Interviewer: The target is DNA polymerase III polC-type from Lactococcus.

Target sequence: MTIDISFGPIDRKTITREKGNSLAKFTPDYSVVDIETTGLDTGYNDIIEIAALKVRNHEIVDEFSCLVKPADFECLDPFVTTLTKITTEMIETDGIPTKSAIQDFIYFVGTDTIVGHNVNFDLNFLYDDALNFLDFKFNNDFIDTLRISRRALPDLKHHRLKDLNQYFELDFGRLHRAMADCHVTKSVFDCCKNILGDDWSYTSPLNKSRINIDDLKSTVSEFDTDHIFYDSYIVMTGKLESFTRKEAFQIIVNLGGHPQNGITKDTNFLIVGDTDYSKNVKNGLTGKQKKAAEKQLAGQDIQILSESTFIEQL

Starting minibinder sequence: GEEEYRREKERFRELIERYVLEFLELKEDDSEGARDRAERYLDYLEELLEYFMENFGNELQRLRDLVNS

A model of the two together, with the target as the first chain:
């Protein structure tokens, strides 16, 4: 008997969050936010500390901090304690239940614009807990000091909070506790404001991001039902030379096709970016190319097309 | 004991491998959001690797001790 251990990538449903707008500007009124967690994955890891600073007219006017005791908490992995300086005993002694912590945090920040460093990490955890425990959509607009600092300091090699702390010679102790990180983030925001100017703003051109395929809608009212891609399931892999990934997916949707993030039993086409395709598919097969080849051998009617061939069919 | 040590070593090795694979996938995406997530993963991987070397990497620790002696 062969034990089939399928620990390959789990095709997770894309989690859509109705978060606020990402802003690239300075503002006099906001709340700085930072959290500590047991790991990086909102589905498996928990918030264990929340900190925030309320800022009005560029000045800190209030602060919020709590340790959080997740449901079914037993102990922290020693690695987590090493990383965060938070111990099991600290959570057992001073931690408050997640629901209470999220309620207090939401009350504290109100409708403020949120400022944080690499802030989508924090917002995703806070969003999910607010939805799960309070049935509340946490959708404050936000500003990311990671992105701001990249624009203020384009020649700096790294823009982690510790790198910026060193660059600006800030002295707020260790970076791994949430309140200290809030203070560093506040100072980084102010330093970047001095570099870029109070009235600086930036509207990002449409950039490739992880595309939520479910958000793509046809911009046409009728389809050519004889088109090869009409009502076809299509996966793309590799870098496309002629299109962004989003542009290519929009083209497929406008043809009446169904873009997919991964190969399924229903997939009809795999489109391979020309750079990857020309590197000899046999010798450099990606995971998706290998999966498509396996499906073909199993009898699935799936075609592997180059980007150039895809374009010819448009 | 020894059994728990080896189990923990293997658990962290698997965790590191998982995050390396996710990091490499994110690097294929040029979007600013993917870049931010990749930087978070890289920072976390650096911490994981330091922890792994400190607690499970006897040969490297012996070399480090020798250099500092």
């Amino acid at each position: 008997m062969t034990i089939d251990i399928s620990f390959g990538p789990i095709d997770r449903k894309t989690i859509t969050r109705e978060k606020g707008n990402s802003l690239a500007k300075f503002t006099p009124d906001y709340s700085v936010v930072d959290i500590e967690t047991t790991g990086l994955d909102t589905g498996y890891n928990d918030i264990i500390e929340i900190a925030a600073l309320k800022v009005r007219n560029h000045e800190i006017v209030d602060e919020f901090s709590c340790l959080v005791k997740p449901a079914d908490f037993e102990c922290l992995d020693p690695f987590v304690t090493t990383l965060t300086k938070i111990t099991t005993e600290m959570i057992e002694t001073d931690g408050i239940p997640t629901k209470s912590a999220i309620q207090d945090f939401i009350y504290f920040v109100g409708t403020d614009t949120i400022v944080g460093h690499n802030v989508n990490f924090d917002l995703n955890f806070l969003y999910d807990d607010a939805l799960n425990f309070l049935d509340f959509k946490f959708n404050n607009d936000f500003i990311d000091t990671l992105r701001i600092s990249r624009r203020a300091l384009p020649d700096l090699k790294h823009h982690r909070l510790k790198d910026l702390n060193q660059y600006f010679e800030l002295d707020f102790g260790r970076l791994h506790r949430a309140m200290a990180d809030c203070h560093v983030t506040k100072s980084v925001f102010d330093c970047c404001k001095n570099i870029l100017g109070d009235d600086w703003s930036y509207t990002s051109p449409l950039n490739k991001s992880r595309i939520n395929i479910d958000d793509l809608k046809s911009t046409v009212s009728e389809f050519d039902t004889d088109h090869i891609f009409y009502d076809s399931y299509i996966v793309m892999t590799g870098k496309l030379e002629s299109f962004t990934r989003k542009e290519a997916f929009q083209i497929i949707v406008n043809l009446g096709g169904h873009p997919q993030n991964g190969i399924t039993k229903d997939t009809n086409f795999l489109i391979v970016g020309d750079t990857d395709y020309s590197k000899n598919v046999k010798n450099g097969l990606t995971g998706k190319q290998k999966k498509a080849a396996e499906k073909q051998l199993a009898g699935q009617d799936i075609q592997i097309l180059s980007e150039s061939t895809f374009i010819e069919q448009l | 004991g020894e059994e728990e040590y080896r189990r923990e070593k293997e658990r962290f090795r698997e965790l590191i491998e998982r995050y390396v694979l996710e990091f490499l996938e994110l690097k294929e995406d040029d979007s600013e959001g993917a870049r931010d997530r990749a930087e978070r993963y890289l920072d976390y991987l650096e911490e994981l690797l330091e922890y792994f070397m400190e607690n499970f990497g006897n040969e490297l620790q012996r070399l480090r001790d020798l250099v500092n002696s």

Designer: Every structure here, and every verdict on whether binding rises, falls or holds, is computed rather than measured.

Interviewer: The first round changes the binder's aspartate 30 to tryptophan and arginine 35 to tryptophan. What happens?

Designer: The pair is expected to hurt badly. In the starting binder, loop residue Asp30 grazes the target's Lys239, while Arg35 in helix 2 rests against the target's Arg150 despite their like charges. With both tryptophans, the binder cannot be placed reliably, so there are no new contacts to interpret. The start remains the parent sequence.

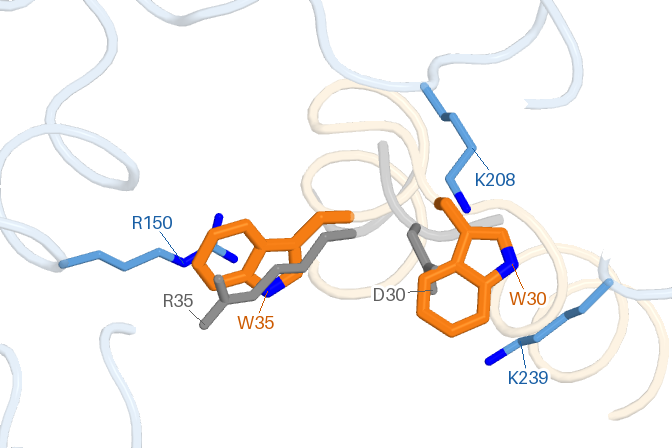
Aspartate 30 to tryptophan and arginine 35 to tryptophan, overlaid on the earlier pose near target Arg150 and Lys239, with old side chains gray, new ones orange and target residues blue. These views use one predicted model apiece and draw its polar contacts as dashes; the discussion ignores those that don't recur across predictions.

Interviewer: What about glutamate 25 to isoleucine with aspartate 29 to proline?

Designer: That ranks far lower. Neither Glu25 in the binder's helix 1 nor Asp29 in its loop holds a steady target contact, and the variant has no dependable pose. Lost contacts don't explain it, though proline might distort the loop.

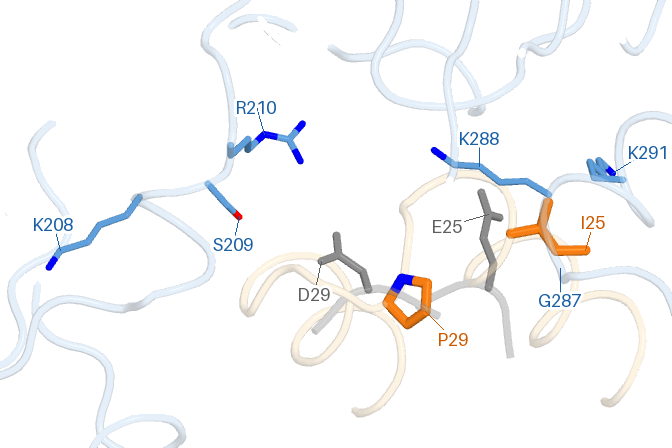
Glutamate 25 to isoleucine and aspartate 29 to proline, with target Arg210 and Lys291.

Interviewer: And aspartate 29 to serine with glycine 33 to tyrosine?

Designer: Predicted binding is essentially unchanged. Binder position 29 still has no steady partner. In helix 2, Gly33 only brushes the target's Arg147, whereas Tyr33, in a shifted pose, lies against target Asn120 and hydrogen bonds to Asn124. The added contacts bring no net gain, so the parent sequence stays.

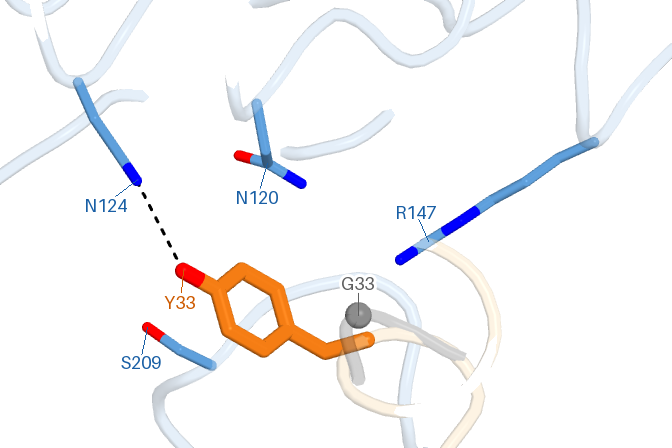
Glycine 33 to tyrosine, with target Asn120, Asn124 and Arg147.

Interviewer: How do serine 31 to aspartate and glutamate 32 to aspartate fare?

Designer: They make a poorer predicted binder. Loop position 31 trades the target's Ser209 for Asn261. The binder's Glu32, at the start of helix 2, forms salt bridges with target Arg147 and Arg151, but the shorter Asp32 scarcely reaches the target's Arg147 and Arg210. Reduced reach may matter, though neither substitution is tested alone.

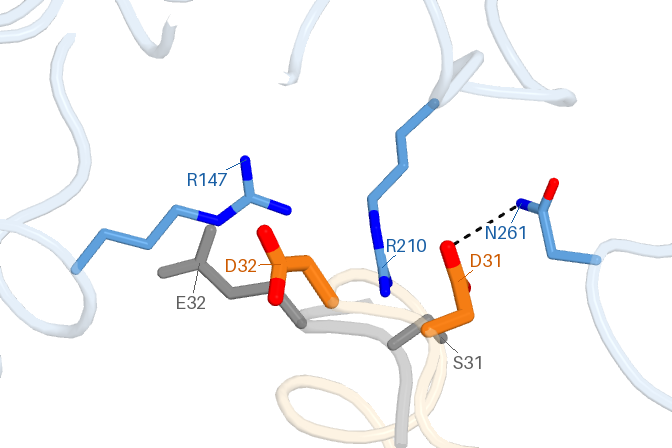
Serine 31 to aspartate and glutamate 32 to aspartate, with the old binder overlaid on the new pose beside target Arg147, Arg210 and Asn261.

Interviewer: What comes of phenylalanine 12 to tyrosine and leucine 21 to glutamate?

Designer: The modelled interface improves. Both sit in helix 1. The binder's Tyr12 keeps the ring contact with target Phe79 and adds packing and a hydrogen bond to target Asp77, a natural partner for a hydroxyl. Glu21 pairs with the target's Lys290, where leucine had no steady contact. The pose shifts, and binder Glu8 no longer sits near the like-charged Asp77. Either substitution could be responsible, and both enter the parent sequence.

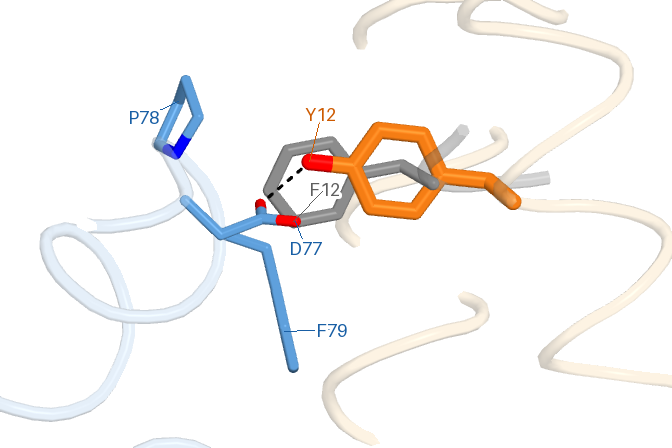
Phenylalanine 12 to tyrosine, with target Asp77, Pro78 and Phe79.

Interviewer: Next, glycine 33 to lysine and alanine 34 to glutamate?

Designer: This is expected to be a weaker binder. Lys33, like the glycine, only skims the target's Arg147, and position 34 has no steady contact either way. The pose moves, and binder Glu32 loses its salt bridge to Arg147. A positive charge beside that arginine may be unwelcome.

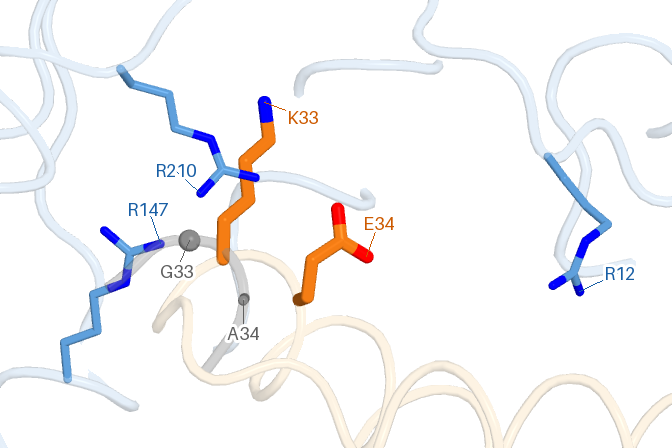
Glycine 33 to lysine and alanine 34 to glutamate, with target Arg12, Arg147 and Arg210.

Interviewer: What about aspartate 36 to glycine with glutamate 39 to glutamine?

Designer: The modelled interface deteriorates sharply. In helix 2, Asp36 forms salt bridges with the target's Arg147 and Arg150 and touches its Leu146, while Glu39 also pairs with Arg150. Gly36 keeps only a backbone hydrogen bond to target Asn118, and Gln39 just grazes target Arg160. The pose shifts, and the binder's Glu32 and Arg35 lose contacts too. These acids probably anchor the helix on a basic patch, and glycine may also loosen the helix itself.

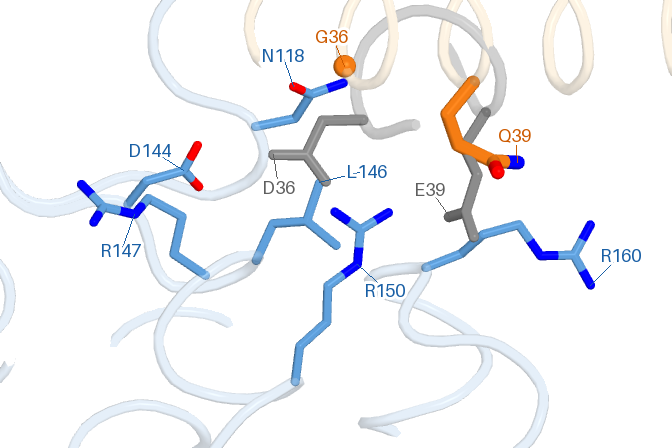
Aspartate 36 to glycine and glutamate 39 to glutamine, with target Asn118, Arg147, Arg150 and Arg160.

Interviewer: And aspartate 29 to serine, now with alanine 34 to tyrosine?

Designer: It is a much poorer predicted binder. Neither position contacts the target steadily before or after, and the shifted pose even gains a salt bridge from binder Glu25 to target Arg12. The contacts leave this unexplained. Ser29 was tolerated earlier, which casts suspicion on Tyr34, although the surrounding sequence differed.

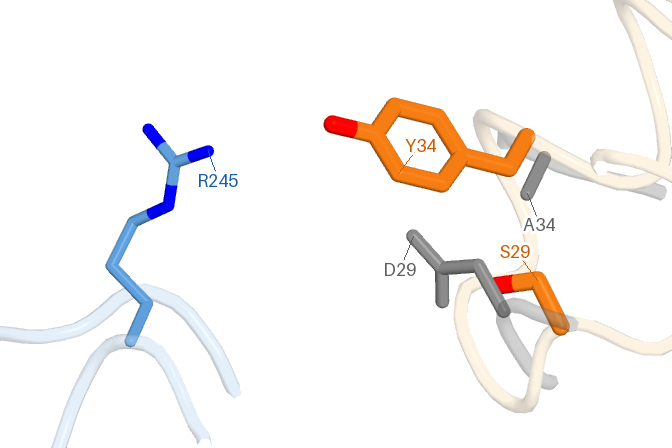
Aspartate 29 to serine and alanine 34 to tyrosine, with the old binder overlaid on the new pose and target Arg245 drawn.

Interviewer: How about glutamate 32 to glutamine and arginine 37 to glutamate?

Designer: The ranking holds about level, and neither is kept. The binder's Gln32 gives up its salt bridges but still lies against target Arg147. Position 37 in helix 2 loses its bridge to target Asp11, while binder Glu46 gains one to target Lys162. The charge at 32 seems dispensable here, perhaps because the packing survives.

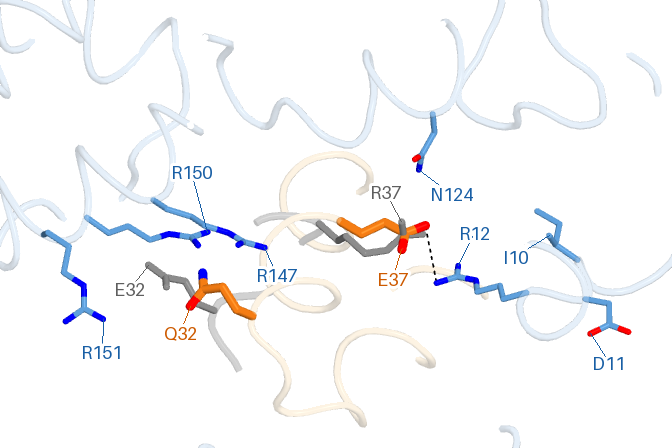
Glutamate 32 to glutamine and arginine 37 to glutamate, with target Asp11, Arg147 and Arg151.

Interviewer: This round has arginine 37 to lysine and arginine 40 to methionine. The result?

Designer: Predicted binding stays about the same. Lys37 drops the bridge to target Asp11. The binder's Arg40, in helix 2, touches the target's Leu40 and Phe121, hydrogen bonds to the backbone of its His117 and Asn118, and pairs with its Asp122. In a shifted pose, methionine retains only the Leu40 and Phe121 contacts, suggesting that nonpolar packing is enough.

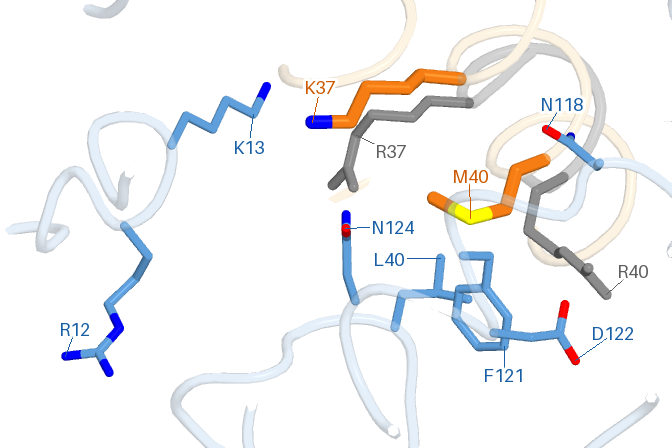
Arginine 37 to lysine and arginine 40 to methionine, with target Leu40, Phe121 and Asp122.

Interviewer: What do aspartate 43 to glutamate and leucine 48 to tryptophan do?

Designer: They are expected to hurt greatly. Along helix 2, Asp43 forms a salt bridge with target Arg160, and Leu48 sits against target Phe79. The variant yields no trustworthy placement. Both side chains grow, so crowding is plausible, but it cannot be pinned on either.

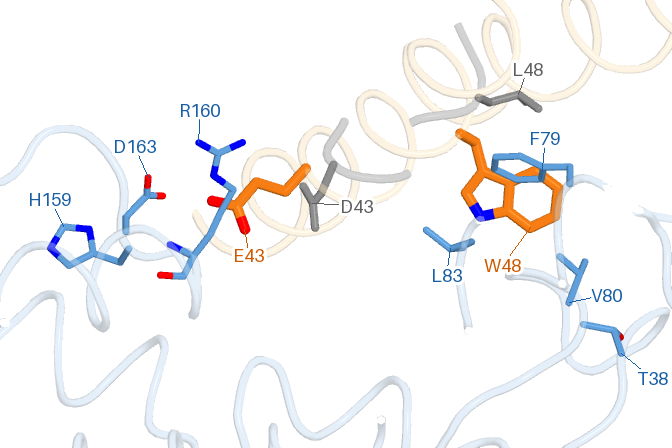
Aspartate 43 to glutamate and leucine 48 to tryptophan, overlaid on the earlier pose near target Phe79 and Arg160.

Interviewer: And arginine 37 to histidine with arginine 40 to leucine?

Designer: That ranks alongside the parent sequence, which stays in place. The pose shifts and His37 has no steady partner, while the binder's new Leu40 nestles against the target's Leu40 and Phe121. As with methionine, a hydrophobic side chain appears able to stand in for arginine.

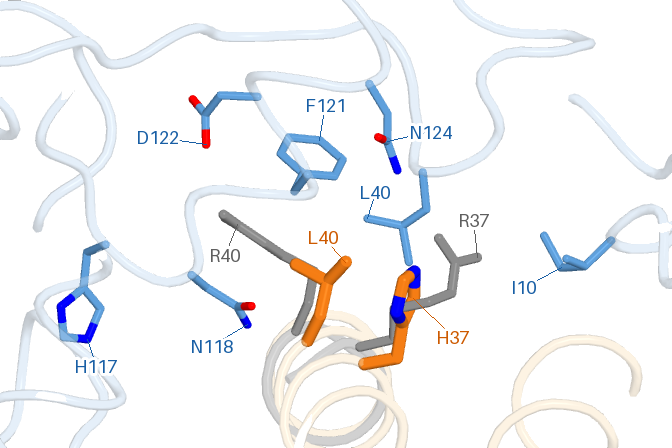
Arginine 37 to histidine and arginine 40 to leucine, with target Leu40, Phe121 and Asp122.

Interviewer: What about glycine 33 to aspartate and tyrosine 51 to phenylalanine?

Designer: This is expected to be a stronger binder. Phe51 in helix 2 covers the target's Pro78, Phe79 and Thr82 as tyrosine did, so the hydroxyl looks unnecessary. Asp33 only brushes target Asn120 and Arg147, though its charge may suit that basic neighbourhood. As the pose adjusts, binder Glu22 pairs with target Arg12 and binder Asp36 settles against Arg147, although binder Arg37 nears the like-charged target Arg210. The credit cannot be divided, and both substitutions join the parent sequence.

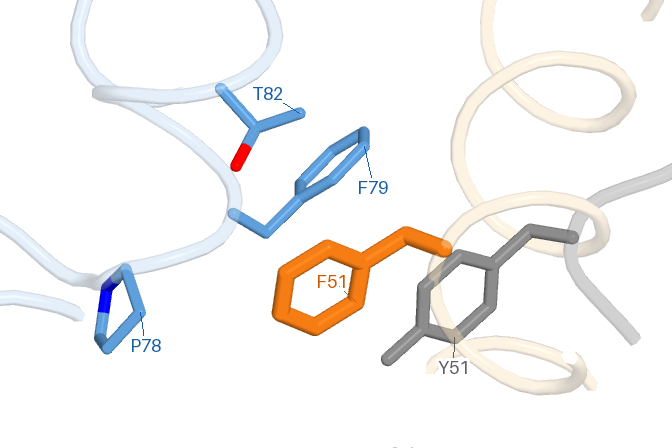
Tyrosine 51 to phenylalanine, with target Pro78, Phe79 and Thr82.

Interviewer: How do glutamate 32 to arginine and leucine 48 to phenylalanine fare?

Designer: They rank much lower. The binder's Arg32 hydrogen bonds to target Ser204, but forfeits the bridges to target Arg147 and Arg151 and a backbone hydrogen bond with Lys208, and it brings positive charge against Arg147. Phe48 still meets target Phe79, yet binder Tyr12 loses that contact. Binder Asp33 gains a salt bridge while Glu22 and Asp29 lose theirs. Repulsion at 32, bulk at 48, or both could account for it.

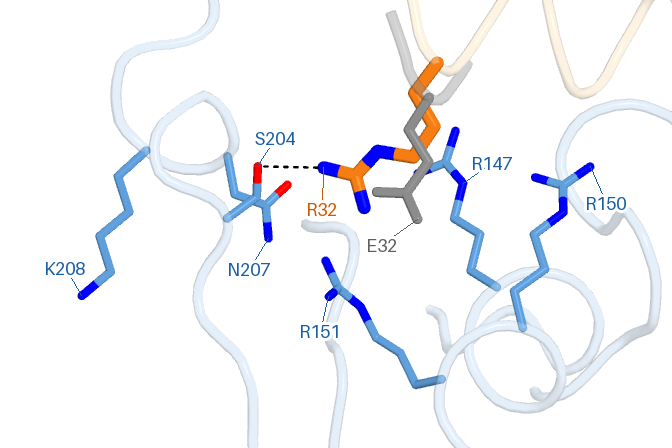
Glutamate 32 to arginine, with target Arg147, Arg151, Ser204 and Lys208.

Interviewer: Then tyrosine 19 to phenylalanine and serine 31 to tyrosine?

Designer: The variant is expected to be a far weaker binder. In the parent sequence, Tyr19 in helix 1 leans on target Leu40, and Ser31 in the loop on target Arg210. No reliable pose emerges after the change. A large ring may fit the loop poorly, but that is conjecture.

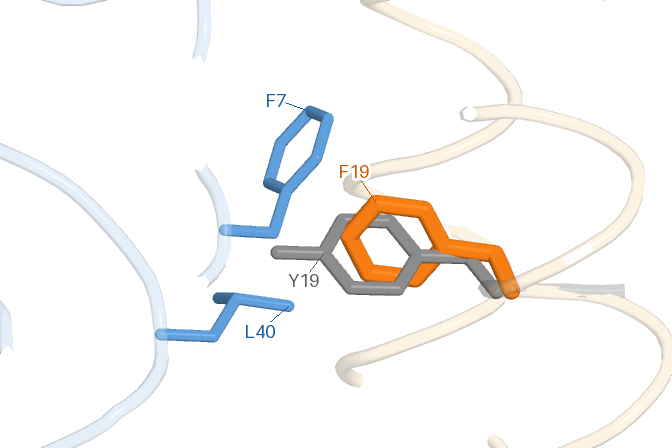
Tyrosine 19 to phenylalanine, with target Phe7 and Leu40.

Interviewer: What of tyrosine 19 to histidine with glutamate 32 to leucine?

Designer: The prediction hardly moves, and neither is carried forward. The binder's His19 makes only glancing contact with target Leu40. Leu32 loses glutamate's polar contacts but stays against target Arg147. Like glutamine, it suggests that packing there suffices, provided the side chain isn't positive.

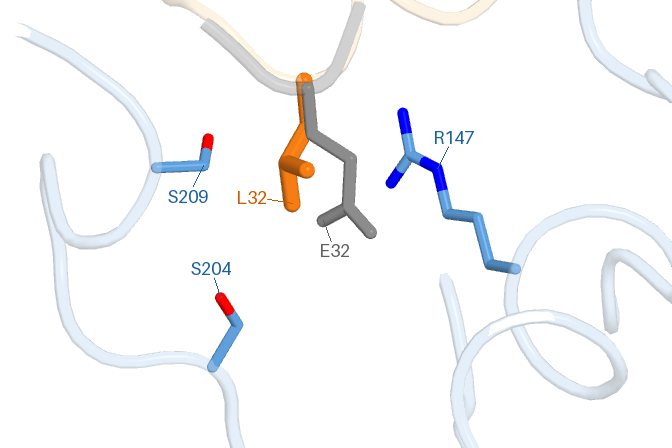
Glutamate 32 to leucine, with the old binder overlaid on the new pose beside target Arg147, Ser204 and Ser209.

Interviewer: And arginine 35 to glutamate with glutamate 47 to tryptophan?

Designer: It is a comparable predicted binder. Glu35 turns a like-charge contact with target Arg150 into a salt bridge. Trp47, also in helix 2, keeps the target's Phe79 and Leu83 and reaches its Arg174 and His176, but loses the bridge to Lys162. Binder Glu39 gains a hydrogen bond to the backbone of target Arg160, while binder Glu22 parts from target Arg12. Gains and losses may cancel, and the parent sequence stands.

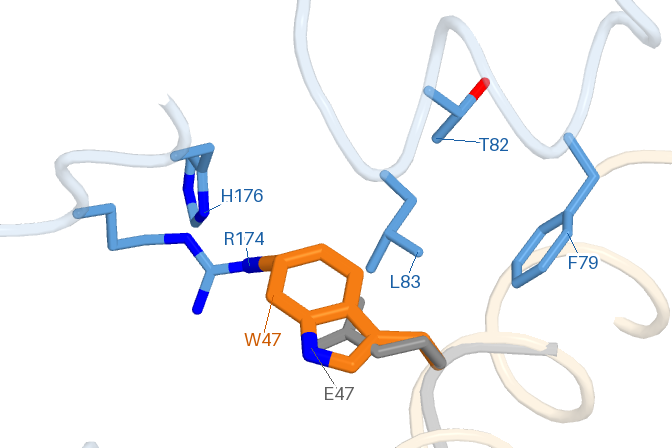
Glutamate 47 to tryptophan, with the old binder overlaid on the new pose beside target Phe79, Leu83, Arg174 and His176.

Interviewer: Which design comes out best overall?

Designer: The one carrying phenylalanine 12 to tyrosine, leucine 21 to glutamate, glycine 33 to aspartate and tyrosine 51 to phenylalanine. It ranks higher than the start, and its interface is predicted with confidence.

Final sequence: GEEEYRREKERYRELIERYVEEFLELKEDDSEDARDRAERYLDYLEELLEFFMENFGNELQRLRDLVNS

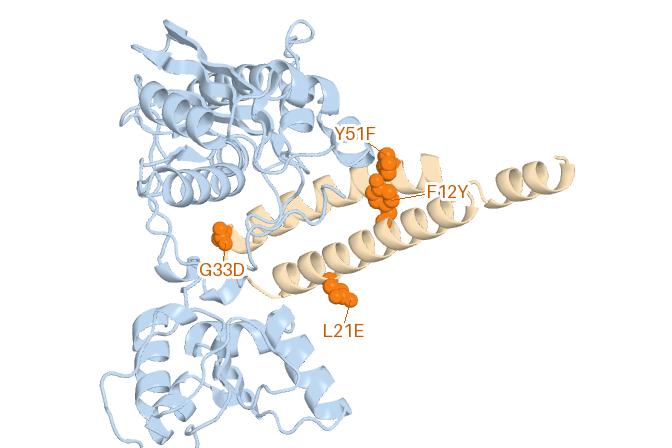
The whole final complex, with the target pale blue, the binder pale orange and side chains that differ from the start as orange spheres.

Interviewer: So what does this target want from a binder?

Designer: The predictions favor acids along helix 2, facing the target's Arg147, Arg150, Arg160 and Lys162. The binder's Asp36 and Glu39 look especially important as a pair, with Asp43 and Glu46 continuing the row. Binder position 32 accepts glutamate, glutamine or leucine, all of which lie against Arg147, and aspartate appears welcome at 33.

They also favor hydrophobic cover around the target's Phe79, supplied by the binder's Tyr12, Tyr44, Leu48 and Phe51, with Tyr12 also hydrogen bonding to target Asp77. Binder position 40 seems to need a side chain that reaches the target's Leu40 and Phe121, whether arginine, methionine or leucine.

In the binder, they disfavor removing the acids at 36 and 39, placing positive charge at 32 or 33, enlarging Ala34 or Leu48, and putting proline or large rings in the loop. Every substitution comes paired with another, so each of these preferences remains an inference.